Target, a DUF7343 domain-containing protein (possibly one domain of it): MKTYYAPGNGNGRENTAVVLKTLKPEERSIVNVLDAHGGTYLQKYITREAGLSRLKTHRMVAALSERGIVQVEKYGNTNQVKLAKWFHDGMHQP

Starting nanobody (VHH): QVQLQESGGGLVQAGGSLRLSCAASGNTSGLYIMGWYRQAPGKEREFVAAIFRTGDTAYADSVKGRFTISRDNAKNTVYLQMNSLKPEDTAVYYCASLQDGYWGQGTQVTVSS

Predicted starting complex, target first:
Amino acid sequence: MKTYYAPGNGNGRENTAVVLKTLKPEERSIVNVLDAHGGTYLQKYITREAGLSRLKTHRMVAALSERGIVQVEKYGNTNQVKLAKWFHDGMHQP
Amino acid sequence: QVQLQESGGGLVQAGGSLRLSCAASGNTSGLYIMGWYRQAPGKEREFVAAIFRTGDTAYADSVKGRFTISRDNAKNTVYLQMNSLKPEDTAVYYCASLQDGYWGQGTQVTVSS
């Protein structure tokens, strides 16, 4: 179990903003790679573009999935990783 | 679809403690991230704390070390233990489902000097 601290702000920016502030740098990199590819990408390519090891990418994707930030589905010898709709939508709300 | 019911607010002297509860009912299967926001009169709503289904937590800087969020997933209930309360903690406290953006009706917390 981990404790995260996010700076308080005085408004109702989306709940996505709160969650984004809790991400570790590596988790943020994975989210950014996914977002750059429309919210869905293969894990093997995420590994390369995020500049992480395969093991760390696997662990971070699993952690994001357990927190409800991404969804993971087997795809051949890799995984397809998708930003959860609520989270992806919140990243792009006006 | 989801109903959030806050309880535990009230009047307390500075330095005191309160424990807020938020019971969720209805279609609770998707409640991955729950949290608390607060709003004082004439001020913008402010993030207080959040807890993930995994038990991981996040806090606003203004409350860290004084407030503790916890959850009982089996009961679909979230708690906010508020210690060392200050007058600036006075606000309506709202339970929220962060992923859905749904809010409860709020519970008033008033901290007197």

Residues are numbered sequentially along each chain, not by an antibody scheme. Everything said here about binding, structures and outcomes alike, was computed rather than measured.

The site was largely helical. The starting binder lay across target N15, V18 and V19, and reached W86 and the stretch from E66 to G68. Its framework took part alongside the CDR loops: binder Y37 hydrogen-bonded to target N15, F47 rested on V18, and R45 made a backbone hydrogen bond with N11. Each candidate was made from, and compared with, the best design so far, called the parent.

## Candidate 1: A58L

Binder A58, in CDR2, only grazed target T22. The predicted interaction suffered with A58L. The variant could not be placed reliably on the target, so the cause was unclear, though leucine may have been too bulky here.

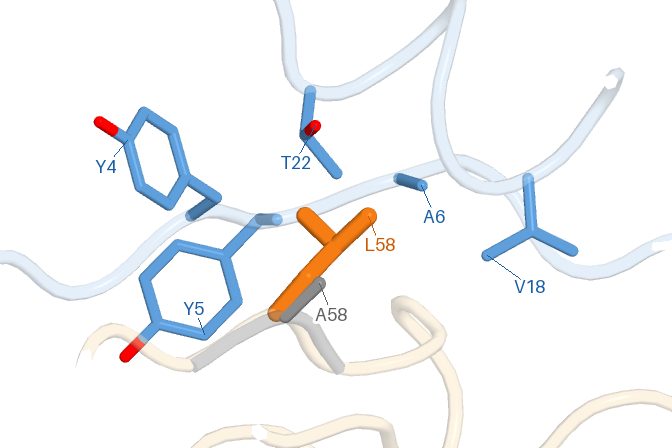
A58L overlaid on the parent's pose near target V18 and T22, with the old side chain gray, the new one orange and target residues blue. The close-ups each come from a single predicted structure, whose polar contacts are dashed; the text follows the consensus of the predictions, so the two can differ.

## Candidate 2: D56S and L98N

Binder D56, in CDR2, brushed target R67. L98, in CDR3, lay against target N15 and V18 and hydrogen-bonded to N15 through its backbone. Given D56S and L98N, the model expected diminished binding. No dependable pose emerged, and the effects of the two swaps could not be separated.

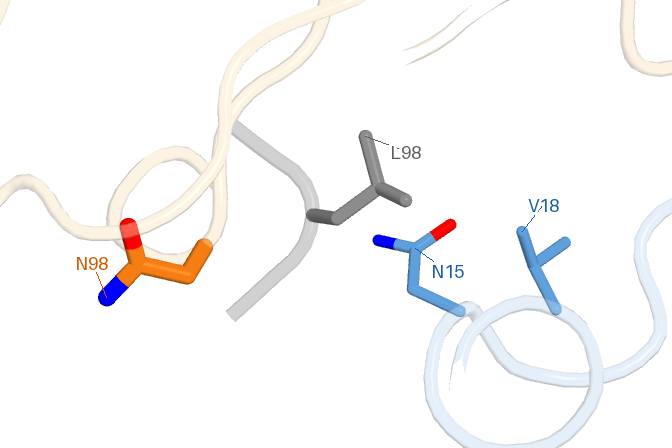
L98N overlaid on the parent's pose, with target N15 and V18.

## Candidate 3: L98F

This swap replaced the same leucine, over target N15 and V18, with an aromatic residue. With L98F in place, the target was predicted to be engaged better than by the parent. F98 kept the leucine's contacts, while the pose shifted and binder R45 gained a salt bridge with target E14. The broad ring may have covered the helix more fully. L98F was carried forward.

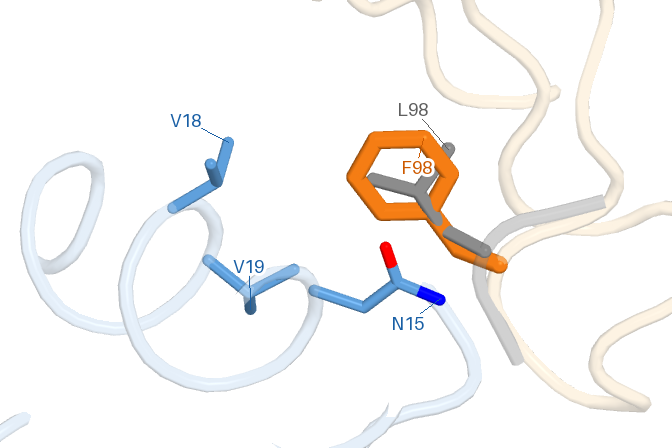
L98F with target N15, V18 and V19, the old binder overlaid on the new pose.

## Candidate 4: I33E

Binder I33, in CDR1, rested against target W86. According to the structural model, I33E greatly decreased binding. The complex had no well-defined arrangement. Burying a carboxylate against tryptophan would cost its hydration, a likely reason for the loss.

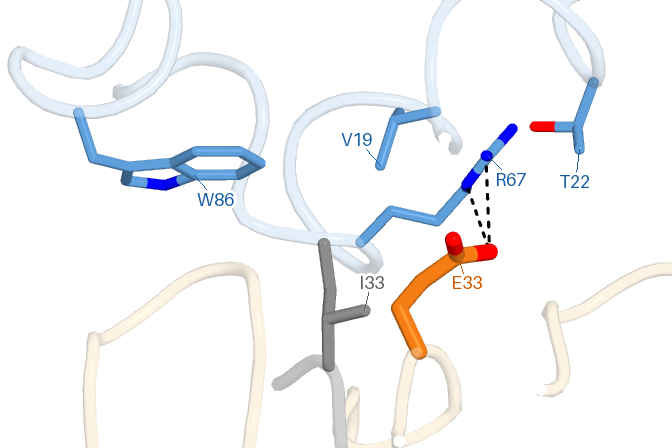
I33E with target V19, T22, R67 and W86.

## Candidate 5: A50L

Binder A50, in CDR2, made marginal contact with target V18. A50L was predicted to be a strongly affinity-enhancing change. L50 lightly touched target V18, V19 and T22, and binder I33 now also packed against V19. Leucine probably filled a nonpolar gap that alanine had left open. A50L joined the parent.

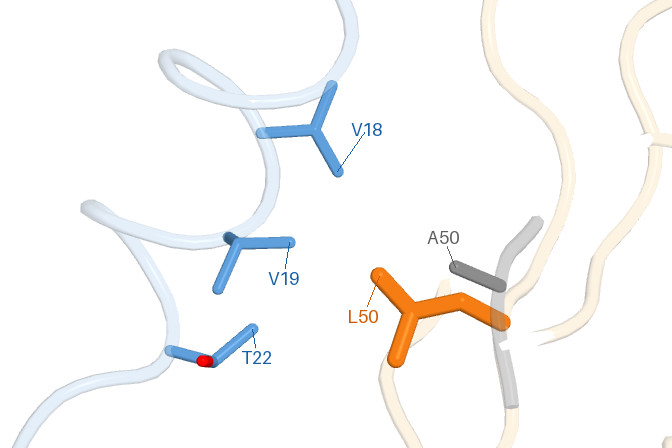
A50L with target V18, V19 and T22.

## Candidate 6: F98M

Binder F98 covered target N15 and V18, with its backbone bonded to N15. For F98M, predicted binding was lower. Methionine kept the same contacts, so these did not explain the drop, although a flexible chain may have fitted less snugly than a rigid ring.

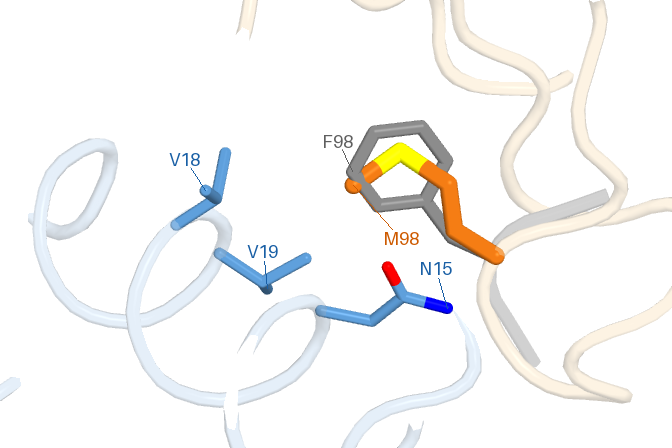
F98M with target N15, V18 and V19.

## Candidate 7: F98L

This swap restored leucine over target N15 and V18, now with binder L50 present. The modelled interaction suffered with F98L. L98 retained both contacts with N15 but no longer packed against V18, suggesting that the ring's extra reach mattered.

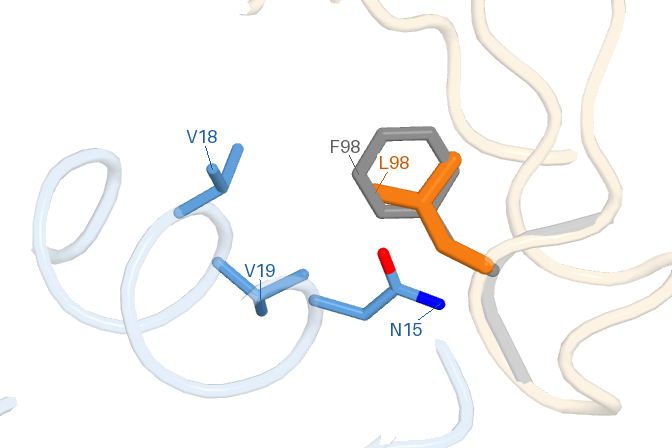
F98L with target N15, V18 and V19.

## Candidate 8: F98N

A small amide replaced the binder's ring over target N15 and V18. Given F98N, the model expected greatly diminished binding. The pose shifted, and N98 left both residues for target W86. Binder L50 settled against V18, but I33 lost V19 and Q99 lost W86. A hydrophobic side chain at 98 appeared to hold the binder in register.

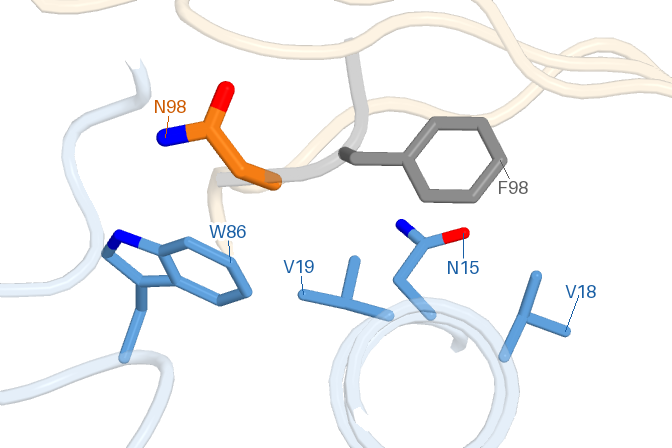
F98N with target N15, V18, V19 and W86.

## Candidate 9: T54Y

Binder T54, in CDR2, lay against target E66. With T54Y in place, predicted engagement of the target was worse than the parent's. Tyrosine still met E66 and gained no new partner, so the contacts offered no clear explanation.

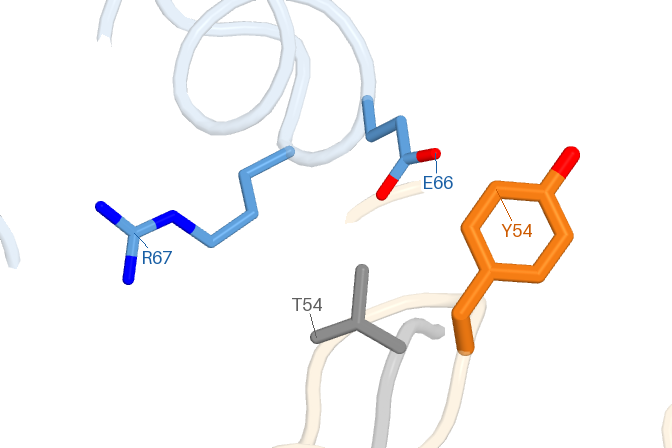
T54Y with target E66 and R67.

## Candidate 10: Q99D and D100N

In the binder's CDR3, Q99 leaned on target W86, while D100 had no lasting target contact. According to the structural model, Q99D with D100N increased binding. D99 stayed against W86, N100 remained free, and binder F52 lost contact with target V19. These contacts did not account for the gain, and neither swap could be credited alone. Both were carried forward.

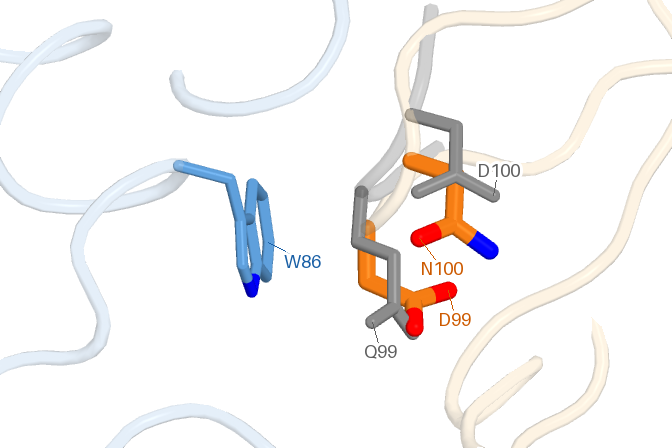
Q99D and D100N with target W86.

## Candidate 11: Y32S and L50N

Binder Y32, in CDR1, packed against target R67 and G68, and L50 skimmed V18 and V19. Y32S with L50N was predicted to be a strongly affinity-reducing change. The model found no trustworthy pose. Both swaps removed nonpolar surface, and either could have been responsible.

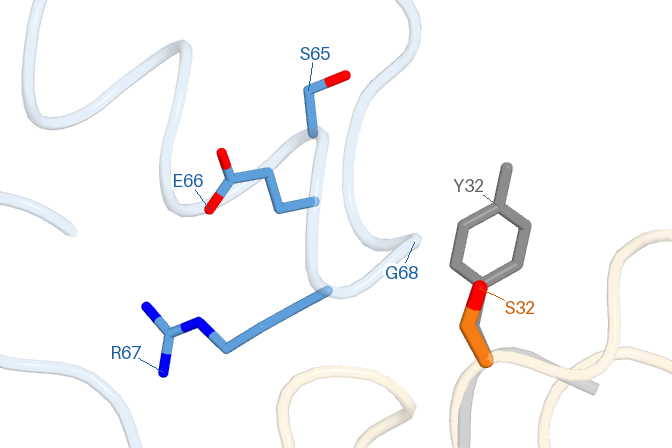
Y32S overlaid on the parent's pose, with target S65, E66, R67 and G68.

## Candidate 12: G101R

Binder G101, in CDR3, lay just within reach of target Y5 and N15. For G101R, computed binding was much lower. The pose shifted, and arginine found no stable partner. The position may have lacked room for a long side chain, or needed glycine's backbone freedom.

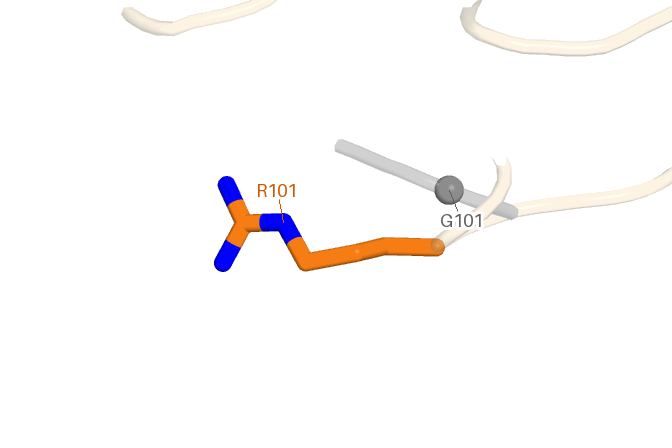
G101R, with the old binder overlaid on the new pose.

## Candidate 13: T54V

Binder T54, against target E66, was exchanged for a residue of similar shape. The predicted interaction was essentially unaffected by T54V. Valine kept the contact, implying that the hydroxyl mattered little and, given the tyrosine result, that compact size mattered more. The parent kept T54.

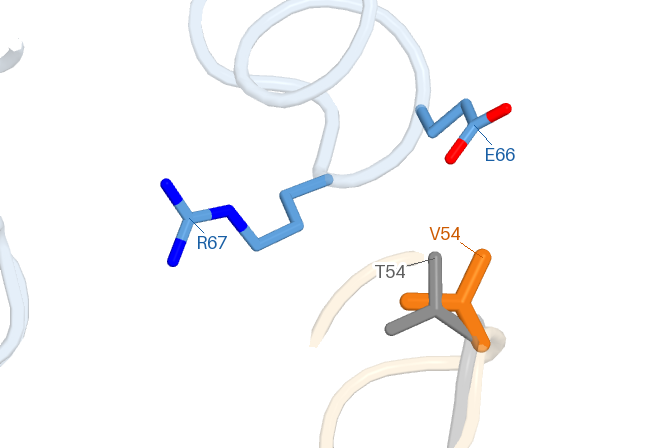
T54V with target E66 and R67.

## Candidate 14: D56W

Binder D56 sat at the edge of contact with target R67. Given D56W, the model expected sharply diminished binding. Tryptophan packed against target T22 instead. That contact evidently did not offset the added bulk or the possible loss of attraction between aspartate and arginine.

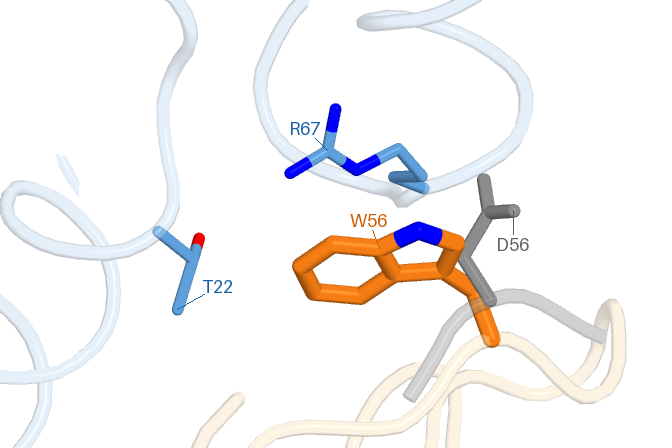
D56W with target T22 and R67.

## Candidate 15: I33Q

Binder I33 bridged target V19 and W86. With I33Q in place, predicted engagement was far worse than the parent's. Q33 kept W86 and hydrogen-bonded to the backbone of target R67, but gave up V19. Binder F52 regained V19, while Y32 lost R67. As with glutamate, a polar group seemed a poor substitute for isoleucine, even with a new hydrogen bond.

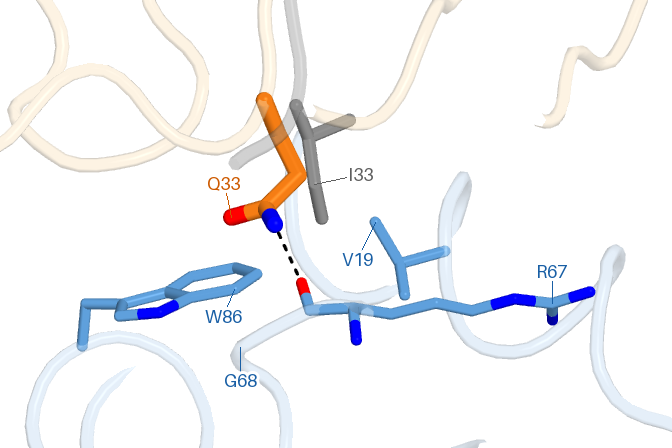
I33Q with target V19, R67, G68 and W86.

## Candidate 16: Y32N and F98Y

Binder Y32 rested on target R67 and G68, and F98 on N15 and V18. According to the structural model, Y32N with F98Y decreased binding. Y98 preserved phenylalanine's contacts, but N32 reached only G68, and binder Q105 lost target Y4. The smaller residue at 32 was a plausible cause, though a cost from the hydroxyl at 98 could not be excluded.

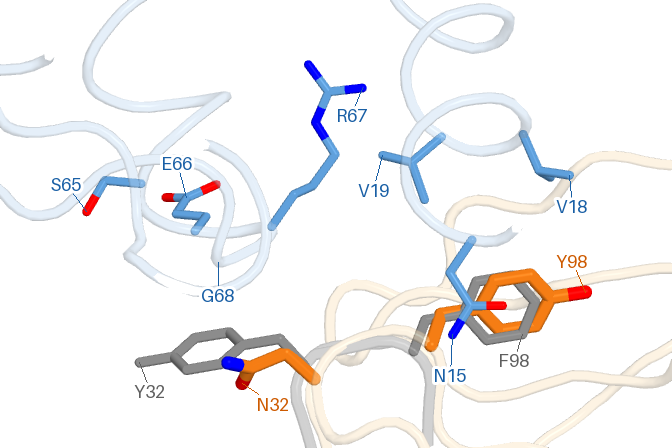
F98Y and Y32N with target N15, V18, V19 and S65 to G68.

## Candidate 17: D99N

Binder D99 lay against target W86. D99N was predicted to be a roughly affinity-neutral change. Asparagine held the same contact, and binder F52 regained target V19. A negative charge at 99 therefore appeared unnecessary. The parent kept D99.

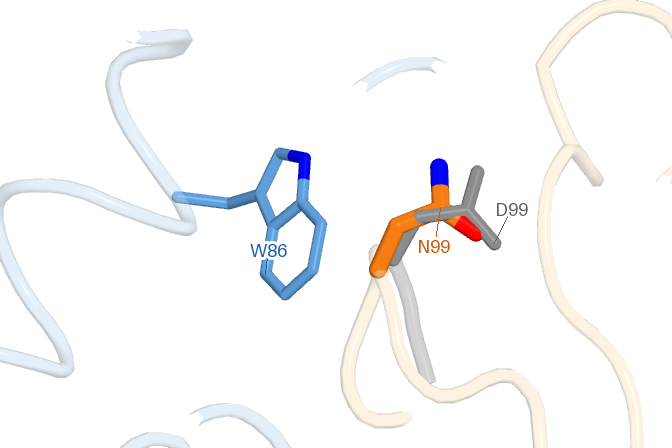
D99N with target W86.

## Candidate 18: A58G

Binder A58 still just reached target T22. For A58G, predicted binding was lower. Glycine made no persistent contact. Binder L50 closed on target T22 and F52 on V19, while Q105 lost Y4. Since leucine had also fared worse in the starting design, a methyl group may have been about the size that fitted here.

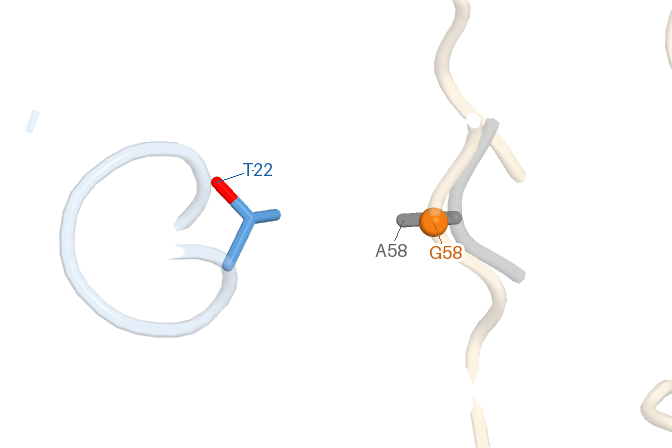
A58G with target T22.

## Overall design

The best design was candidate 10, carrying A50L, L98F, Q99D and D100N. It was predicted to bind far better than the start, with a confidently modelled interface.

Its sequence: QVQLQESGGGLVQAGGSLRLSCAASGNTSGLYIMGWYRQAPGKEREFVALIFRTGDTAYADSVKGRFTISRDNAKNTVYLQMNSLKPEDTAVYYCASFDNGYWGQGTQVTVSS

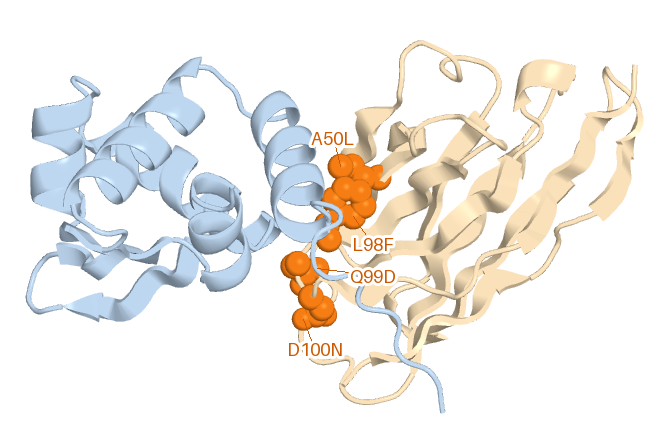
The final complex, with the target pale blue, the binder pale orange and side chains that differ from the start as orange spheres.

## What the predictions favored

The predictions favored nonpolar cover for target N15, V18, V19 and W86. Phenylalanine did best at binder position 98, packing against N15 and V18 while its backbone bonded to N15. Isoleucine at 33 spanned V19 and W86, and leucine at 50 gave the largest gain despite only light contacts.

Around this core, the model preferred alanine at 58, glycine at 101, aspartate at 56 near target R67, and compact threonine or valine at 54 against E66. Aspartate and asparagine served about equally at 99, against W86, with N100 alongside. Y32, over target R67 and G68, seemed worth keeping, although it was only changed in paired swaps.

Other contacts in the final model went untested. Binder F52 met target T22 and R67. In the framework, Y37 bonded to N15, R45 formed a salt bridge with E14, F47 covered V18, and W103 and Q105 held the segment around Y4 and A6.

The predictions argued against polar or charged residues at 33, a small polar residue at 98, and bulky side chains at 54, 56, 58 and 101.